Q: The target is an Hsp20/alpha crystallin family protein from a Bryobacteraceae bacterium: MARDREHLPLIYQTLGEPATELAWRPAADIYRTPDGWLLKFELAGVEPEDVSIHVQGCTLTISGVRRDRLADGELRHYSMEISYSRFHRSIQLPSPIDGGSLDVKFHNGILLVRVKNQQEGK

The starting antibody Fv is: VH: EVQLVQSGAEVKKPGESLRISCKGSGYTFIFNPFEWVRQMPGKGLEWMGDIYLYNSNTTYSPSFQGHVTISADKSISTAYLQWSSLKASDTAMYYCARWVPSSDDDIMYWGQGTLVTVSS VL: DIVMTQTPLSLPVTPGEPASISCKSSQSLDDSDLGLIFFTWYLQKPGQSPQLLIYWGSERASGVPDRFSGSGSGTDFTLKISRVEAEDVGVYYCQNDLSSPYTFGQGTKLEIK

Computed backbone of the complex, before any changes:
């Protein structure tokens, strides 16, 4: 069943406040490779099916949602630092990548995006 | 449940055209390529090329460039391998494969194979 | 093109004994800055499609028993099976994952003797 729809940011953070967009920003490492780039995004607790990747020009953008699977309504909050909400991160690279090819892996909470620049072999 | 399902076995004569298919199902992820691999009878695996559904980028092994066409239909998550004029040397098993990230598993899926027999 | 050379091509083993398969590439498949190895092992059991065993040189794929281990770097890679079982028979292939064409080795046929 295809459910690959655009992820929407959360509009509200708390009851009674004006609607705001709340998104956490995953940490990222960027490596140059012989054929392009390797991008690492720290997405602990995120499911691969909840990740969207968009490439335009020199920009790679990831977005999605991190869901709290422990929530059952009986827990009282004491100290909450982990964001269980939508996330968004854009990476601007020094050259265009929208003609390239993307290989994606998800391993140990790390999203690995291998960007292979334009096809060299005819 | 993730699957790669290939079209059925084919028996053809030299000079005939053929298109075989590999349909992915059970996932929503559109990145990572569909890869085509040939195995001639009694021989090893040969990487033929790949295609990325989201932008139709296609790469061929030099050994297969100009001899086959790799294409795709993104709307049905299907990759194709096509010959305009088959030769007896095209007799082989053809596999498709794809890496699909899901639920923290590092999984590469393979189709069941399509046996193509070309004989006069 | 990166040439992948496997040895041995035929490997008869006694059940319960260890097995070792070598694969050499014509150029380095690792990136010292990344710590990644662009090298993969597969098993094709008789009458079946290939299946992934090891990727990135040493990472076992989901569902692969821990008796399988991959090691090596640069141009020299090894697949070890600590105790061969009957279901391990088949042909083992290595593959270059660094650059197109993503070439395979010739295969190593593991048989029970």
């Amino acid at each position: 069943m295809a459910r690959d729809r655009e992820h929407l940011p959360l509009i509200y953070q708390t009851l009674g406040e004006p609607a705001t967009e709340l998104a956490w920003r995953p940490a990222a490492d960027i490596y140059r490779t012989p054929d392009g780039w390797l991008l690492k995004f720290e997405l602990a607790g995120v499911e691969p099916e909840d990740v969207s990747i968009h490439v335009q020009g020199c920009t790679l953008t990831i977005s999605g949602v991190r869901r709290d699977r422990l929530a059952d309504g009986e827990l009282r909050h004491y100290s909450m630092e982990i964001s269980y909400s939508r996330f968004h991160r854009s990476i601007q690279l020094p050259s265009p990548i929208d003609g390239g090819s993307l290989d994606v892996k998800f391993h140990n909470g790390i999203l690995l995006v291998r960007v292979k620049n334009q096809q060299e072999g005819k | 449940e993730v699957q790669l399902v290939q079209s059925g076995a084919e028996v053809k004569k030299p000079g005939e055209s053929l298109r075989i298919s590999c349909k992915g199902s059970g996932y929503t992820f559109i990145f990572n390529p569909f890869e085509w691999v040939r195995q001639m009878p009694g021989k090893g695996l040969e990487w033929m090329g790949d295609i990325y559904l989201y932008n139709s980028n296609t790469t061929y092994s030099p050994s297969f460039q100009g001899h086959v066409t790799i294409s795709a239909d993104k709307s049905i998550s299907t990759a194709y391998l096509q010959w305009s004029s088959l030769k007896a040397s095209d007799t082989a098993m053809y596999y498709c494969a794809r890496w699909v990230p899901s639920s923290d598993d590092d999984i590469m899926y393979w189709g069941q194979g399509t046996l193509v027999t070309v004989s006069s | 093109d990166i040439v992948m050379t496997q040895t041995p091509l035929s490997l008869p083993v006694t059940p319960g004994e260890p097995a070792s398969i070598s694969c050499k590439s014509s150029q380095s498949l690792d990136d010292s800055d990344l710590g990644l190895i662009f090298f993969t092992w597969y098993l094709q059991k008789p009458g079946q499609s290939p299946q992934l065993l090891i990727y990135w040189g040493s990472e076992r794929a989901s569902g692969v028993p821990d008796r399988f281990s991959g090691s090596g770097s640069g141009t020299d890679f090894t697949l070890k099976i600590s105790r061969v079982e009957a279901e391990d028979v088949g042909v083992y292939y290595c593959q270059n994952d660094l650059s197109s064409p993503y070439t395979f080795g010739q295969g190593t046929k593991l048989e029970i003797k």

Where do they meet?

A: Mainly along target residues Gly99 to His107, flanked by Pro48, Ile53, Arg114 and Lys116. Antibody residues carry H: (heavy) or L: (light), target residues have no prefix, and numbering is sequential along each chain. All structures and outcomes here are computed, not measured.

Q: Round one puts histidine in place of H:Ile30, which lacks steady contacts, and tyrosine in place of H:Pro101, which touches Pro48 and Val104. True or false: predicted affinity rises.

A: False; it falls sharply. Tyrosine hydrogen-bonds to the Val104 and Lys105 backbone, but losing proline's rigid ring may unsettle the loop.

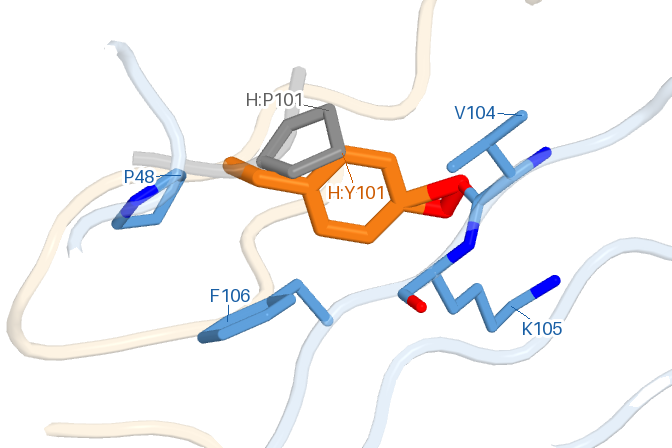
Tyrosine (orange) in place of H:Pro101 (gray), with target residues Pro48 and Val104 to Phe106 (blue). Throughout, dashed lines are the polar contacts of just the one model drawn; the discussion ignores those that don't recur across predictions.

Q: Next come phenylalanines in place of L:Asp31, which grazes Pro34, and L:Leu98, whose backbone hydrogen-bonds to Arg114. Does this at least match the start?

A: It surpasses it in the predictions, becoming the baseline. L:Phe98 keeps the backbone bond, while L:Phe31 rests against Thr33 and Pro34, plausibly burying nonpolar surface.

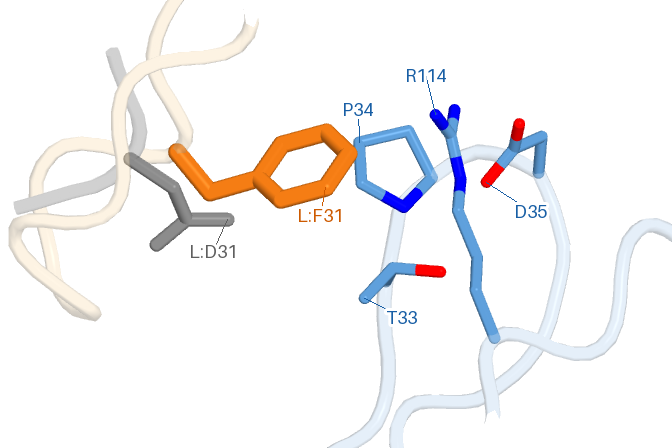
Phenylalanine in place of L:Asp31, with Thr33 and Pro34.

Q: Evaluate histidine in place of H:Asn57 (hydrogen-bonded to Gly99, Gly100 and Ser101), arginine in place of H:Ser103 (bonded to Glu47), and tyrosine in place of L:Phe38 (against Arg114).

A: Predicted affinity decreases. Arginine forms a salt bridge with Glu47 but approaches positive Arg69, and histidine loses the glycine bonds. Reduced packing on Val104, Phe106 and His107 may contribute.

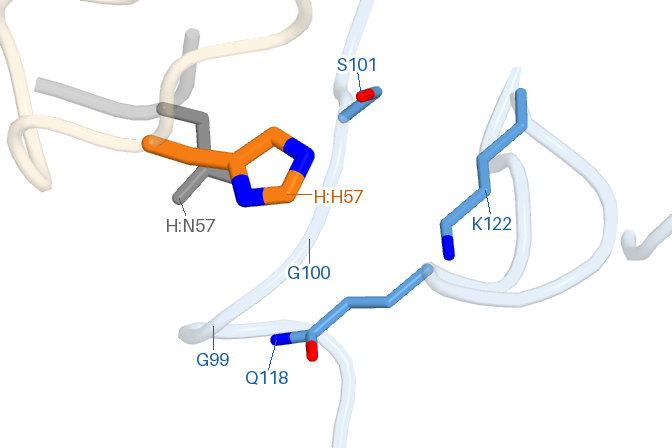
Histidine in place of H:Asn57, with Gly99 to Ser101.

Q: Does recognition improve with leucine in place of L:Phe31 (against Thr33 and Pro34), phenylalanine in place of L:Gly35 (no steady contact), and lysine in place of L:Tyr102 (hydrogen-bonded to Lys116)?

A: No, modelled recognition worsens. Leucine only grazes the target, and L:Phe35 finds no partner. Lysine pairs with Asp103, but Lys116 may repel it.

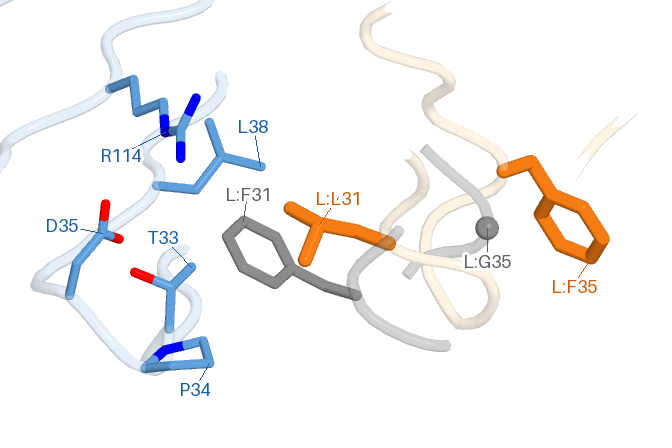
Leucine in place of L:Phe31 and phenylalanine in place of L:Gly35, with Thr33 and Pro34.

Q: Is binding worse with threonine in place of H:Ser102 (grazing Pro48 and Phe106), arginine in place of H:Ser103 (bonded to Glu47), and valine in place of L:Leu34 (against Tyr31)?

A: No, predicted binding improves, and all three mutations carry forward. Threonine skims Pro48, arginine lies against Glu47, and valine touches Tyr31 and Leu38. Complementary charge and nonpolar fit could both help.

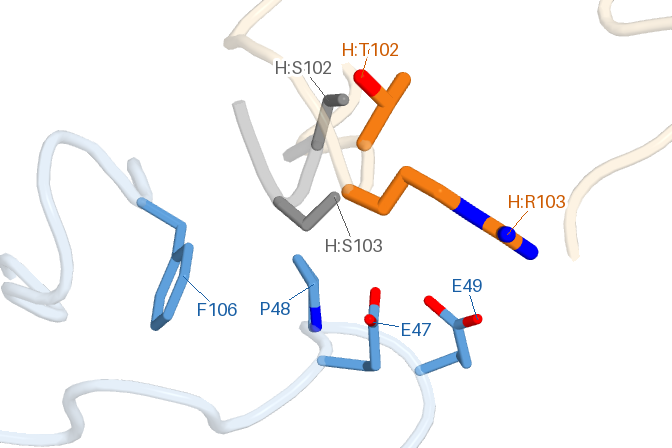
Threonine in place of H:Ser102 and arginine in place of H:Ser103, with Glu47 and Pro48.

Q: Take arginine in place of H:Asn57 (bonded to Gly99, Gly100, Ser101 and Gln118), isoleucine in place of L:Phe31 (against Thr33 and Pro34), and tyrosine in place of L:Trp56 (against Lys105, His107 and Leu112). True or false: affinity rises.

A: False; computed affinity drops. Arginine bonds only to Gly99, isoleucine loses Pro34, and tyrosine loses His107, probably loosening several patches together.

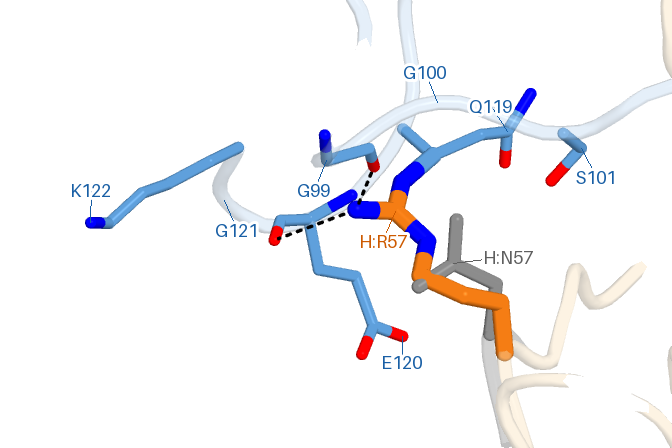
Arginine in place of H:Asn57, with Gly99 to Ser101.

Q: Now try histidine in place of that same H:Asn57, phenylalanine in place of H:Tyr54 (bonded to the Gly100 and Leu102 backbone), and asparagine in place of H:Asp106 (against Lys105 and Phe106). Does this reach the baseline?

A: It exceeds it in the predictions and becomes the new baseline. Histidine bonds to Gly99 and touches Gly100 and Gln118, asparagine retains a bond to Phe106's backbone, and H:Asn55 gains one to Asp98's. Yet H:Phe54 loses steady contact, so the gain is not clearly explained.

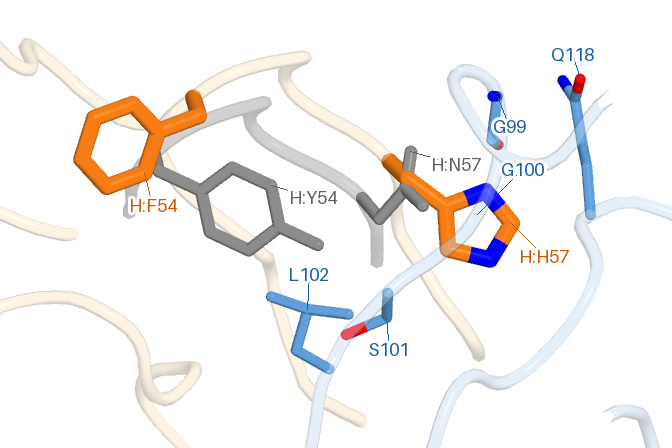
Histidine in place of H:Asn57 and phenylalanine in place of H:Tyr54, with Gly100, Leu102 and Gln118.

Q: Evaluate methionine in place of L:Phe31 (against Thr33 and Pro34), lysine in place of L:Phe38 (grazing Arg114), and glutamate in place of L:Asp97 (backbone bonded to Arg114).

A: Predicted affinity shows no discernible change, so the baseline stays. Methionine touches Thr33 and Arg114, and the backbone bond survives. Lysine's salt bridge with Asp103 may be offset by nearby Lys105 and Arg114.

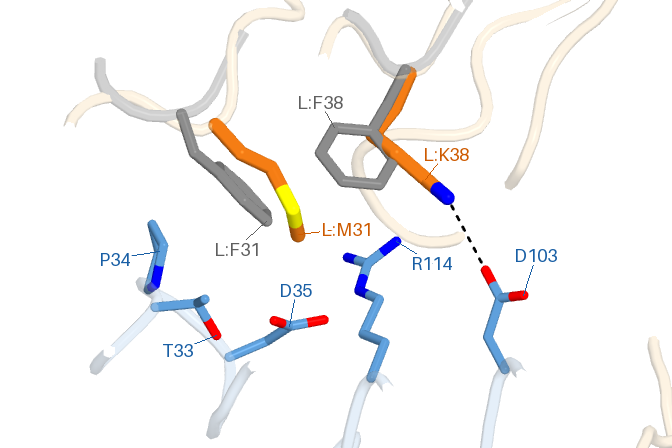
Methionine in place of L:Phe31 and lysine in place of L:Phe38, with Thr33, Asp103 and Arg114.

Q: Does recognition improve with leucines in place of H:Pro101 (against Pro48, Lys105 and Phe106) and H:Arg103 (salt-bridged to Glu47)?

A: No, modelled recognition worsens greatly. Both leucines still touch the target, but the salt bridge disappears, and the loop may again miss its proline.

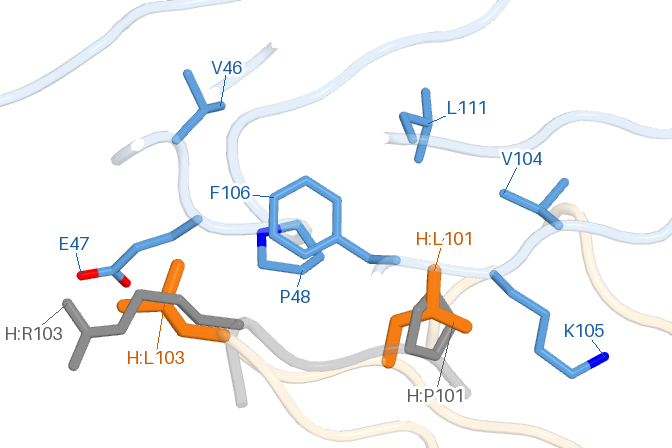
Leucines in place of H:Pro101 and H:Arg103, with Glu47, Pro48 and Phe106.

Q: Is binding worse with phenylalanine in place of H:Tyr52 (against Ser101 and Leu102), asparagine in place of H:His57 (contacting Gly99, Gly100 and Gln118), and tyrosine in place of H:Asn106 (contacting Lys105 and Phe106)?

A: Yes, it is predicted to be far worse. No reliable arrangement of the complex emerges, so contacts cannot say why.

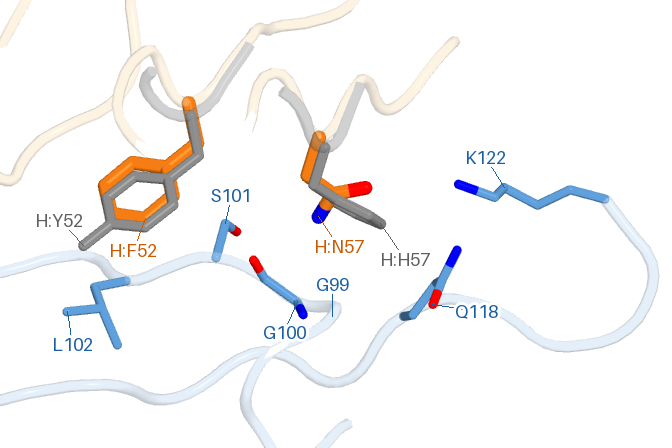
Asparagine in place of H:His57 and phenylalanine in place of H:Tyr52, with Gly99 to Leu102.

Q: True or false: asparagine in place of H:His57 again, now with serine in place of H:Thr102 (grazing Pro48 and Phe106), boosts affinity.

A: False; predicted affinity stays level, and the baseline stands. Asparagine keeps Gly99 and Gly100, and serine grazes the same residues. This points to H:Phe52 or H:Tyr106 as the previous round's problem.

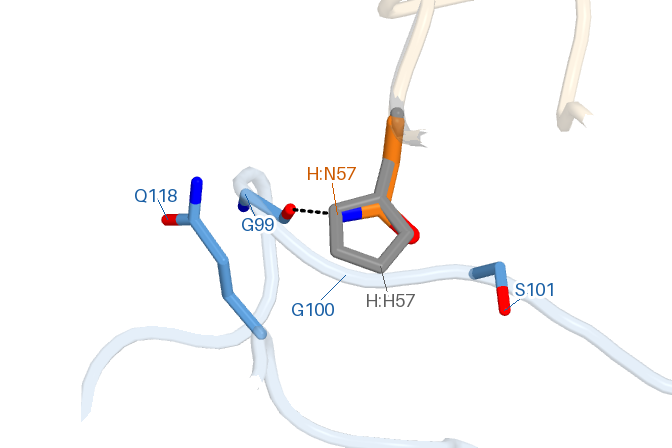
Asparagine in place of H:His57, with Gly99, Gly100 and Gln118.

Q: With isoleucine in place of H:Phe29 (against Pro48 and Val104) and aspartate in place of H:Trp99 (against Lys105), does the design match the baseline?

A: No, it falls short in the predictions. Isoleucine merely brushes Pro48, and aspartate makes no steady contact despite Lys105's opposite charge. Broad aromatic surfaces probably fit better.

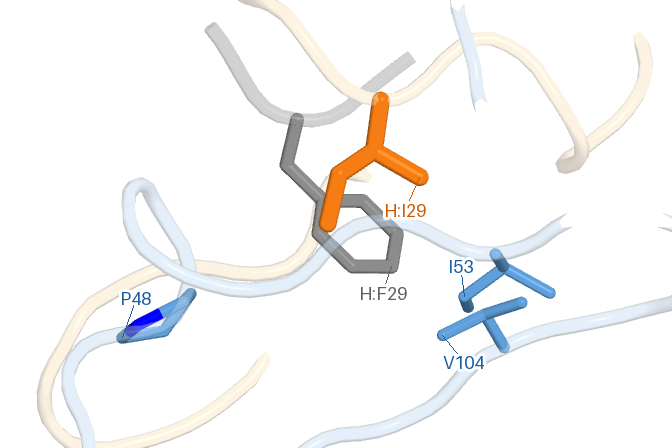
Isoleucine in place of H:Phe29, with Pro48 and Val104.

Q: Evaluate leucine in place of H:Asn32 (bonded to Val104's backbone) and tyrosine in place of L:Phe31 (against Thr33 and Pro34).

A: Computed affinity decreases, although tyrosine adds hydrogen bonds to Asp35 and Arg114. Leucine touches Val104, but its side chain cannot hydrogen-bond, which may be the greater loss.

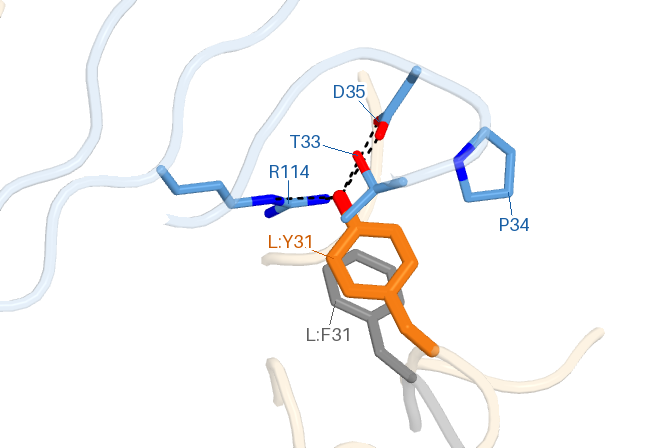
Tyrosine in place of L:Phe31, with Pro34, Asp35 and Arg114.

Q: Does recognition improve with tyrosine in place of H:Asn55 (bonded to the Asp98 and Gly100 backbone), aspartate in place of L:Phe31 (against Thr33 and Pro34), and glutamine in place of L:Phe38 (grazing Arg114)?

A: No, predicted recognition worsens. Glutamine meets Arg114, but tyrosine trades both bonds for one to Val55, and aspartate loses Pro34. Either loss could matter.

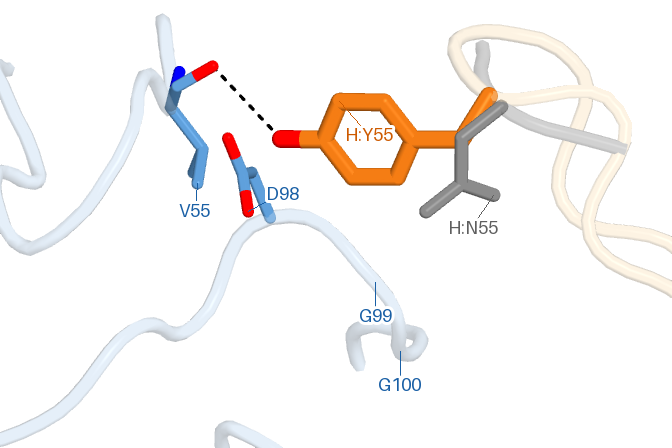
Tyrosine in place of H:Asn55, with Val55, Asp98 and Gly100.

Q: Is binding worse with lysine in place of H:His57 (contacting Gly99, Gly100 and Gln118), serine in place of H:Arg103 (salt-bridged to Glu47), and glutamate in place of L:Asp97 (backbone bonded to Arg114)?

A: No, predicted binding is about the same, and the baseline stays. Lysine touches Gly100, serine hydrogen-bonds to Glu47, and the Arg114 bond persists, which apparently suffices.

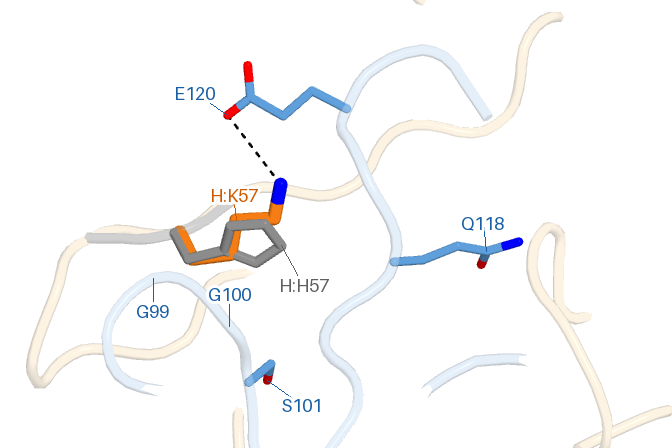
Lysine in place of H:His57, with Gly99, Gly100 and Gln118.

Q: Consider phenylalanine in place of H:Trp99 (against Lys105), glutamine in place of H:Arg103 (paired with Glu47), and aspartate in place of L:Tyr102 (bonded to Lys116). True or false: affinity rises.

A: False; computed affinity falls steeply. Phenylalanine and glutamine still touch their partners, but the salt bridge goes, and aspartate, perhaps too short, misses Lys116.

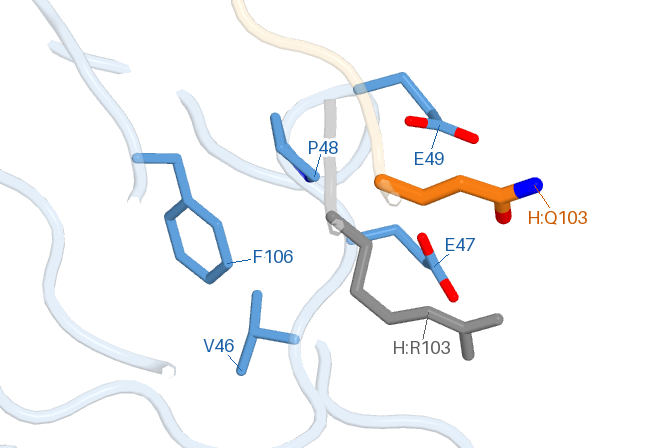
Glutamine in place of H:Arg103, with Glu47 and Pro48.

Q: Try serine in place of H:Thr102 (grazing Pro48 and Phe106), aspartate in place of H:Asn106 (contacting Lys105 and Phe106), and proline in place of L:Ser32 (no steady contact). Does this match the baseline?

A: No, it falls far short in the predictions, though contacts hardly change. Earlier baselines carry both heavy-chain residues, so proline distorting the light-chain loop is a plausible cause.

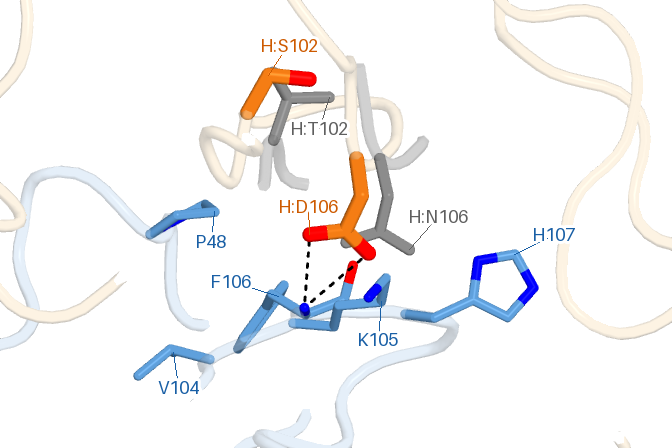
Aspartate in place of H:Asn106 and serine in place of H:Thr102, with Pro48, Lys105 and Phe106.

Q: Which design is best overall?

A: Round seven's, with a confidently modelled interface and far better predicted binding than the start. It carries H:Phe54, H:His57, H:Thr102, H:Arg103, H:Asn106, L:Phe31, L:Val34 and L:Phe98: VH: EVQLVQSGAEVKKPGESLRISCKGSGYTFIFNPFEWVRQMPGKGLEWMGDIYLFNSHTTYSPSFQGHVTISADKSISTAYLQWSSLKASDTAMYYCARWVPTRDDNIMYWGQGTLVTVSS VL: DIVMTQTPLSLPVTPGEPASISCKSSQSLDFSDVGLIFFTWYLQKPGQSPQLLIYWGSERASGVPDRFSGSGSGTDFTLKISRVEAEDVGVYYCQNDFSSPYTFGQGTKLEIK

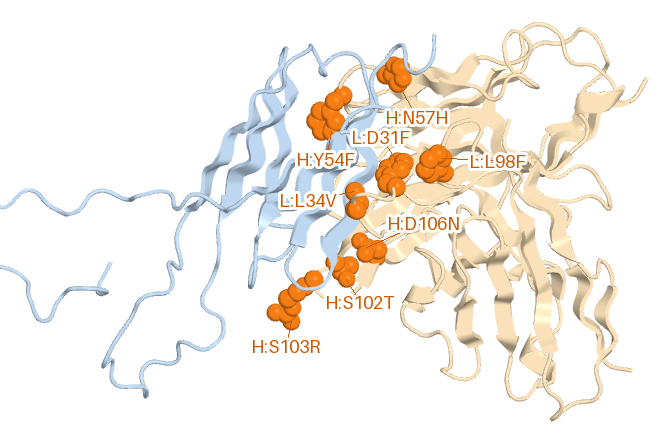
The final complex, with the target pale blue, the binder pale orange and mutated side chains as orange spheres.

Q: What does this target want from a binder?

A: The predictions favor small polar side chains that hydrogen-bond to its backbone: H:Asn32 to Val104, H:Asn55 to Asp98 and Gly100, and H:Asn106 to Phe106. Around these they favor aromatics, with H:Phe29 on Pro48 and Val104, H:Trp99 and L:Trp56 on Lys105, L:Phe31 on Thr33 and Pro34, and L:Tyr102 bonding to Lys116.

There is latitude at H:57 (histidine, asparagine or lysine) and at H:103 (arginine or serine facing Glu47). The predictions discourage replacing H:Pro101 with something bulky, putting a charge at L:102, or introducing proline at L:32. Because the mutations come in groups, each of these preferences remains an inference.